# Design review: a minibinder against a bacterial phosphoesterase

The target is a bacterial phosphoesterase.

Target sequence: MNSRATIIGLISDTHGLVRPEVFAALQGVSQIFHAGDVGPADVLTELAAIAPIRAVYGNTDAPGRADLVECIEDVIDGVRIVVTHGHELGSPTPPKLVGAFPKADVIVYGHTHQQLVTKAARRIVVNPGAAGPRRFKLQPCVAKLYIWQGQADVELIPLGVAVEE

Starting binder sequence: NEKEELERLKNKLKKIYKWFKKSGGNDHWPRVIKKLIKLVARVLAEGDKKEIRRLIEFLKEYIKFVNENFGVDDDHFHHHHQ

The two are predicted to dock like this:
Amino acid sequence: MNSRATIIGLISDTHGLVRPEVFAALQGVSQIFHAGDVGPADVLTELAAIAPIRAVYGNTDAPGRADLVECIEDVIDGVRIVVTHGHELGSPTPPKLVGAFPKADVIVYGHTHQQLVTKAARRIVVNPGAAGPRRFKLQPCVAKLYIWQGQADVELIPLGVAVEE
Amino acid sequence: NEKEELERLKNKLKKIYKWFKKSGGNDHWPRVIKKLIKLVARVLAEGDKKEIRRLIEFLKEYIKFVNENFGVDDDHFHHHHQ
């Protein structure tokens, strides 16, 4: 009864750009998970201005960086969370991700730049979309992961810039 | 001019840094602001107009975020000598 929801910022595929709208979009988060393809370390410096951040490698990130890990595995308020870029699965899909991480309650991935949330029973597979430069028709996007008493939910948050073309 | 504006925002970051250092609490915030100040200095020295403009917009949003989440305002800076 005295527990408040833990709110985690989810961001991916920044490719060197932090859009200013991220501050409003990730208001209230206690930490940020970055699902890879980060770009220069300055991206993590800028995002850390919002909340503490952990980040995984994507396929475009240089190897050997001390500020990135291969995968994040964590348990927050009874919820098992995995963050992976997913590029090692080729074209990652929710079934492939569930197969790779069968005990995870929440799987956060990137790589495809396509925001996606699937929910089945107590399992969530989420791609927050790409938050960096616009890739043609895909709107930039981030997400919030809400964790409360062993339960989780996800909100996709478009970074609302209209493209005039 | 945009370099002058970015310099002004850098000076605001230095004041916010001192505020977090004095308020005591989470080490994260002063560490990040110190890194941001270095990033701004690098962009002032080497950045093109596009990067300067982006960083100005980013820092304006950051300062708004700090004000909203930590209650930092100009009144807190009168006492930076304490």

The structures and effects described here are computed predictions, plausible but not verified by any measurement.

## Design 1: F65M

F65, on binder helix 3, rests against target F23 and I50. With F65M in place, the binder plausibly binds worse than the starting design, which remains the best so far.

M65 keeps target F23 but loses I50, while binder W29 picks up target A49. A flexible methionine probably spans this hydrophobic patch less well than a broad aromatic ring.

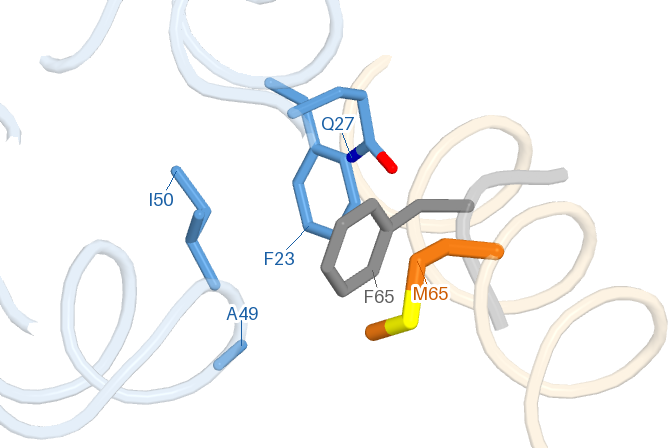
F65M beside target F23, Q27, A49 and I50, with the old side chain in gray, the new one in orange and target residues in blue. Throughout, dashed lines are the polar contacts of just the one model drawn; the text counts only contacts that most of the models share.

## Design 2: V32A and R42K

On binder helix 2, V32 touches target A48 and A49, and R42 forms a salt bridge with target D42. The predicted affinity with V32A and R42K exceeds that of the starting design, and both substitutions are carried forward.

A32 touches only target A48, and K42 preserves the salt bridge. Binder H28 gains contact with target A51, and binder L39 with target T45. The smaller alanine may let the helix settle closer, although neither substitution is tested alone.

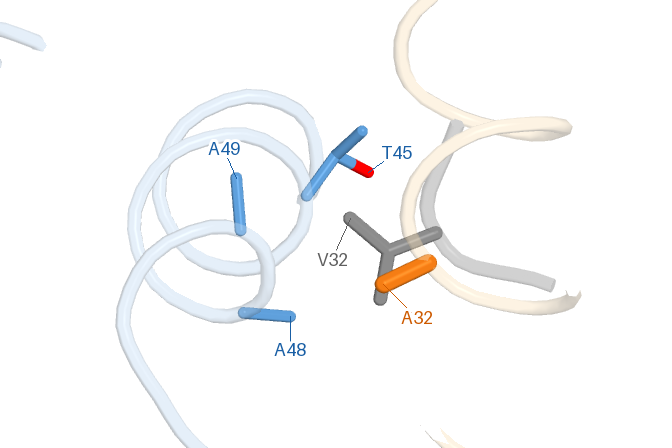
V32A beside target T45, A48 and A49.

## Design 3: W29Q

W29, on binder helix 2, lies against target I50 and A51. The W29Q mutant should bind far less avidly than the best design so far, and it is dropped.

Q29 makes a hydrogen bond to the backbone of target A49 but loses the ring's packing. The polar contact apparently cannot repay the loss of so much buried nonpolar surface.

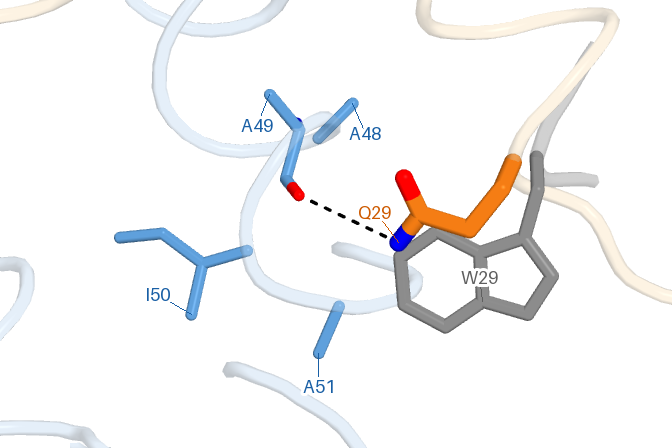
W29Q beside target A48, A49, I50 and A51.

## Design 4: H28M and Y62F

H28, on binder helix 2, hydrogen-bonds to the backbone of target A48 and lies against A48, A51 and P52. Y62, on binder helix 3, touches target F23 and A49. Relative to the best design so far, H28M and Y62F make the modelled interaction much weaker, and neither is kept.

The binder adopts a different pose, in which neither new residue stays in contact with the target. Methionine cannot reproduce the histidine's hydrogen bond, which may help position the binder, but losing the tyrosine hydroxyl could also matter.

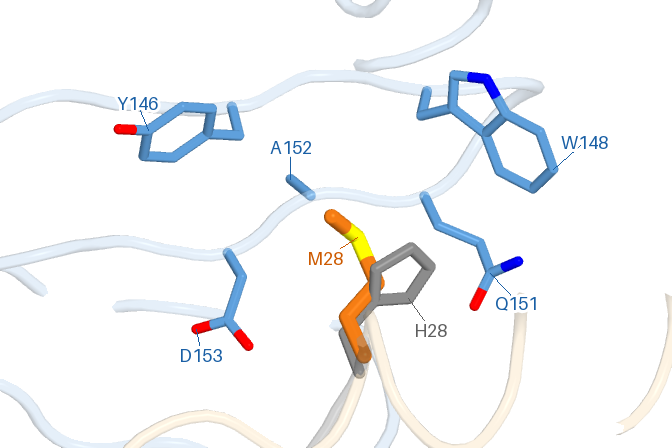
H28M, with the old binder laid onto the new pose, near target Y146, W148, Q151, A152 and D153.

## Design 5: K35T

K35, on binder helix 2, only grazes target T45. Here K35T sharply lowers predicted binding, so the lysine stays.

The variant cannot be placed reliably on the target. So slight an original contact does not explain so large an effect.

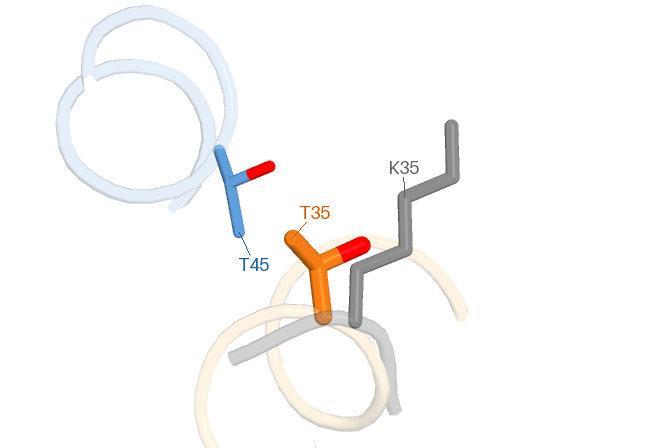
K35T near target T45, with the variant laid onto the earlier design's pose.

## Design 6: E61D and F65I

On binder helix 3, E61 rests on target P20 and F23, and F65 on target F23 and I50. The binder with E61D and F65I is predicted to be a far weaker hit than the best design so far, and it is set aside.

No dependable binding arrangement emerges. Aspartate is shorter than glutamate and isoleucine lacks phenylalanine's reach, so either could loosen the packing around target F23. This design cannot separate their effects.

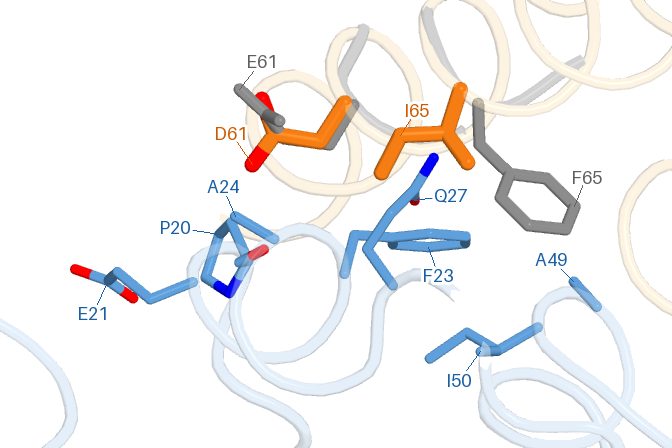
F65I and E61D, laid onto the earlier design's pose, near target P20, F23, Q27 and I50.

## Design 7: E2D

E2, on binder helix 1, has no lasting contact with the target. With E2D in place, the binder plausibly binds about as well as the best design so far, and the substitution is not adopted.

D2 also stays clear of the target. Keeping the same charge away from the interface probably leaves the binding surface undisturbed.

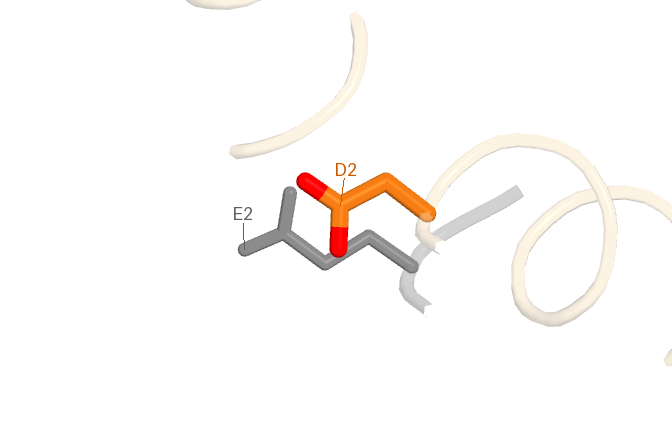
E2D, with no target residue close enough to be drawn.

## Design 8: E61D

This design shortens binder E61, which touches target P20 and F23, by one methylene group. The computed affinity with E61D falls far short of that of the best design so far, and the glutamate is retained.

The binder's position on the target becomes uncertain. Aspartate keeps the charge but favors helices less and holds its carboxylate nearer the backbone, perhaps awkwardly close to this nonpolar patch. E61D alone could account for design 6, leaving the effect of F65I unknown.

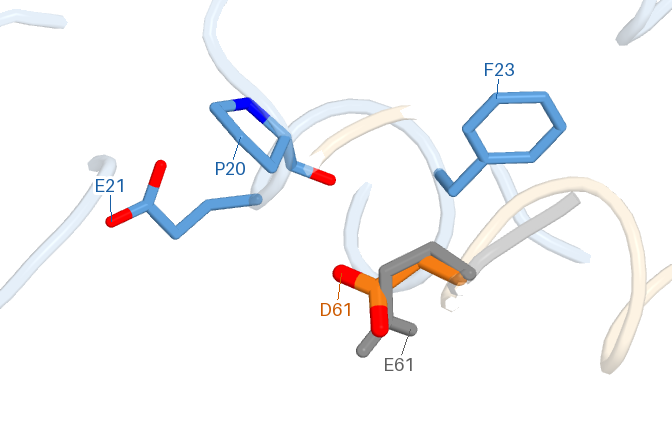
E61D, laid onto the earlier design's pose, near target P20, E21 and F23.

## Design 9: L36F and E61D

L36, on binder helix 2, lightly brushes target T45, E46 and A49, while binder E61 lies against target P20 and F23. The mutant with L36F and E61D should bind much less avidly than the best design so far, and it is discarded.

The modelled complex is too uncertain to assign contacts. Since E61D does similar damage alone, the result shows only that a larger ring at binder position 36 does not rescue it.

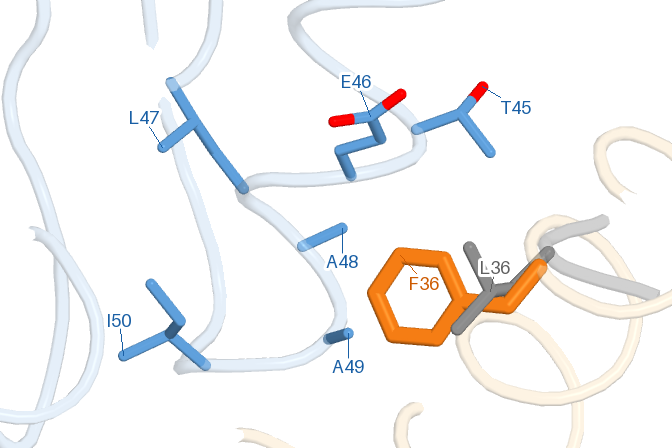
L36F, laid onto the earlier design's pose, near target T45 through I50.

## Design 10: E61Q

Binder E61, against target P20 and F23, becomes a neutral residue of similar length. Relative to the best design so far, E61Q leaves the predicted interaction about as strong, and it is not carried forward.

Q61 touches target F23 but no longer P20. Target Q27 gains a contact with binder F65 and loses its hydrogen bond with binder E68. The negative charge at position 61 appears dispensable.

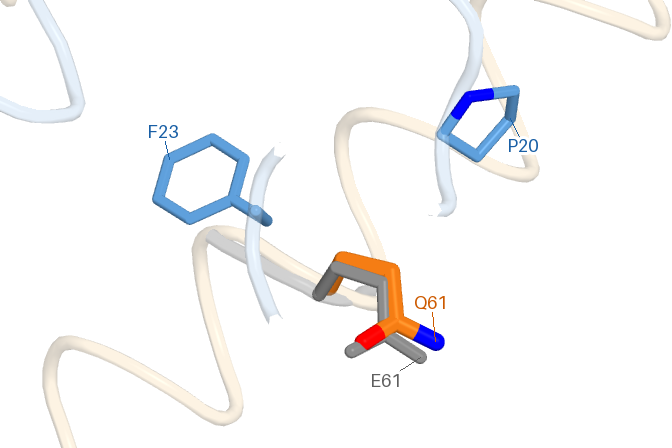
E61Q beside target P20 and F23.

## Design 11: E7K, K35D and F58I

In the binder, E7 on helix 1 makes no persistent target contact, K35 on helix 2 skims target T45, and F58 on helix 3 sits against target V18, F23 and E46. Here E7K, K35D and F58I together raise predicted binding, and all three enter the new best design so far.

I58 keeps target V18 and F23 and exchanges E46 for P20, giving it nonpolar partners that may suit a branched aliphatic side chain. K7 remains off the interface, and D35 still only skims target T45. F58I changes the contacts most, but the gain belongs to the group. Despite design 5, lysine is evidently not required at binder position 35.

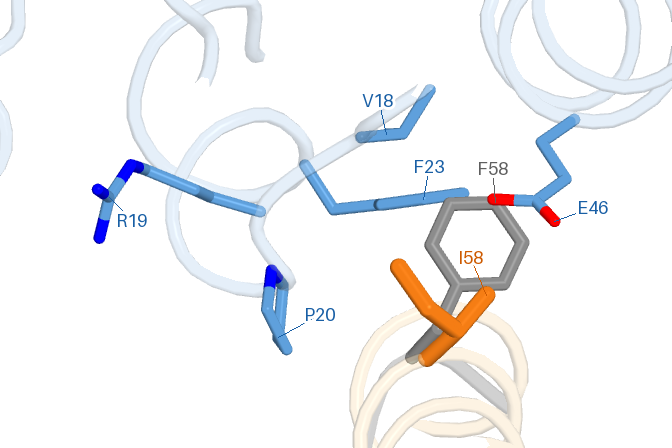
F58I beside target V18, R19, P20, F23 and E46.

## Design 12: E57D

E57, on binder helix 3, leans on target P20. The binder with E57D is predicted to be a hit comparable to the best design so far, which stays unchanged.

D57 still reaches target P20, which may be why a shortening that is costly at binder position 61 is tolerated here.

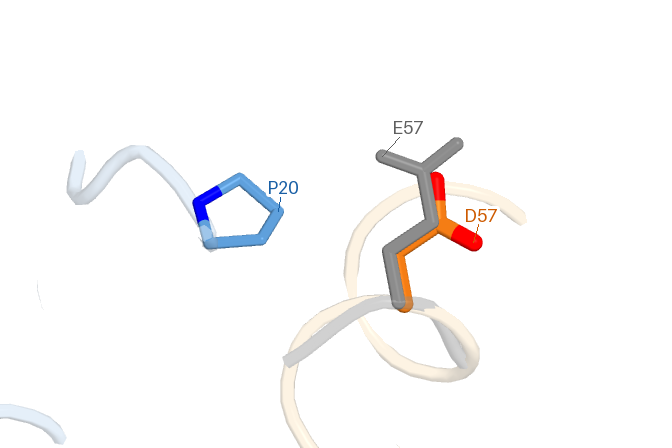
E57D beside target P20.

## Design 13: W29F, E61P and F65M

In the best design so far, binder W29 and F65 both touch target I50, and binder E61 touches target P20 and F23. With W29F, E61P and F65M in place, the binder plausibly binds far worse, and none is kept.

The binder finds no convincing placement. Proline lacks the backbone hydrogen that a helix needs for hydrogen bonding and may distort helix 3. However, F65M is already unfavorable alone in design 1, and W29F shrinks another neighbor of target I50, so the blame may be shared.

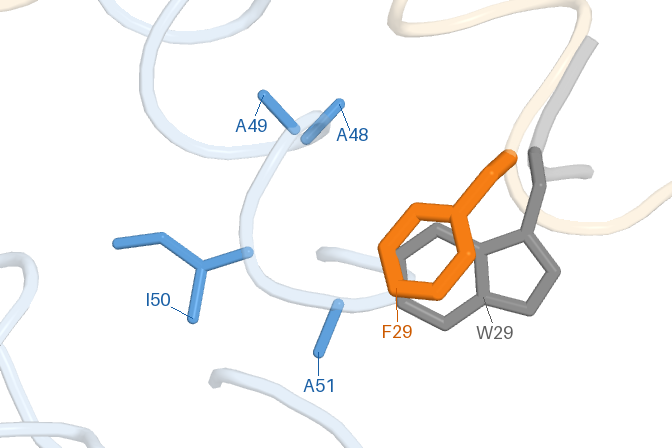
W29F, laid onto the earlier design's pose, near target A48, A49, I50 and A51.

## Design 14: E61A

Binder E61, resting on target P20 and F23, has its side chain cut back to a methyl group. The predicted affinity conferred by E61A exceeds that of the best design so far, and the substitution is carried forward.

A61 retains both contacts. Binder F65 gains target Q27, binder N69 hydrogen-bonds to the backbone of target G28, and binder E57 loses target P20. Alanine probably offers a compact nonpolar fit while steadying the helix. Helix preference fits the whole series at this position: alanine is high, glutamate and glutamine are similar, aspartate is low and proline lowest.

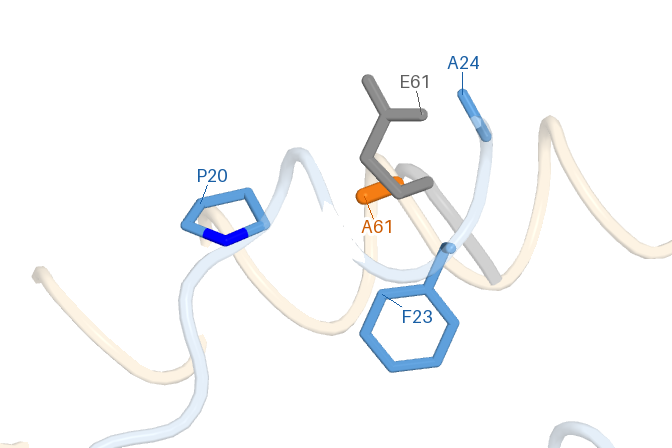
E61A beside target P20, F23 and A24.

## Design 15: E4A, N11S and I56V

Binder E4 and N11, on helix 1, and I56, on helix 3, all lack sustained target contact. The mutant with E4A, N11S and I56V should bind much as the best design so far does, and the substitutions are not adopted.

The new side chains also stay off the target. Binder W29 and Y62 gain hydrogen bonds to the backbone of target A49, and binder L36 gains contact with target E46. These additions may reflect small shifts in the model, as they bring no clear predicted benefit.

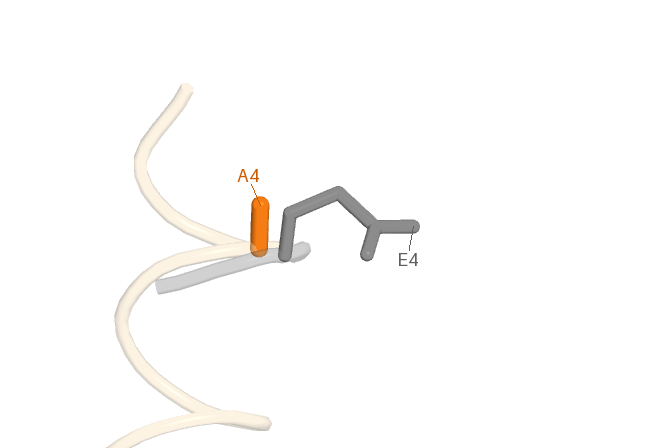
E4A, with no target residue near enough to be drawn.

## The final design

Design 14 is the best overall, carrying E7K, V32A, K35D, R42K, F58I and E61A. It is predicted to bind far better than the starting design, and its interface is modelled with confidence.

Final binder sequence: NEKEELKRLKNKLKKIYKWFKKSGGNDHWPRAIKDLIKLVAKVLAEGDKKEIRRLIEILKAYIKFVNENFGVDDDHFHHHHQ

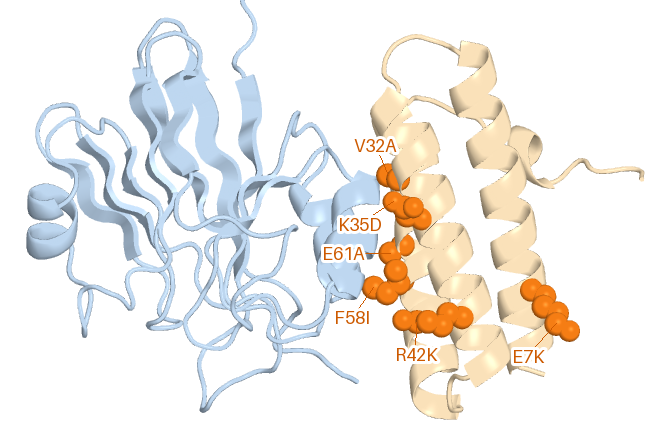
The whole final complex, with the target in pale blue, the binder in pale orange and side chains that differ from the start as orange spheres.

## What this target wants from a binder

The predictions favor two helices covering the nonpolar target surface at V18, P20, F23 and A48 through P52, supported by polar contacts.

On binder helix 3, they favor a small, helix-forming alanine at 61 and phenylalanine over methionine at 65. These surround target F23 together with aliphatic I58 and aromatic Y62, whose contributions are not isolated. Binder R54 pairs with target E46 and the backbone of V18, while binder E68 and N69 hydrogen-bond to target Q27 and the backbone of G28, respectively. No design varies these polar residues.

On binder helix 2, the predictions favor a large aromatic tryptophan at 29, beside target I50. Less directly, they support histidine at 28 for the backbone of target A48, a small residue at 32, leucine at 39 and a positive charge at 42 facing target D42.

The predictions argue against W29Q, K35T, E61D and F65M, each unfavorable alone. Proline at 61 and the pairing of H28M with Y62F also look best avoided, although that evidence comes only from combined substitutions.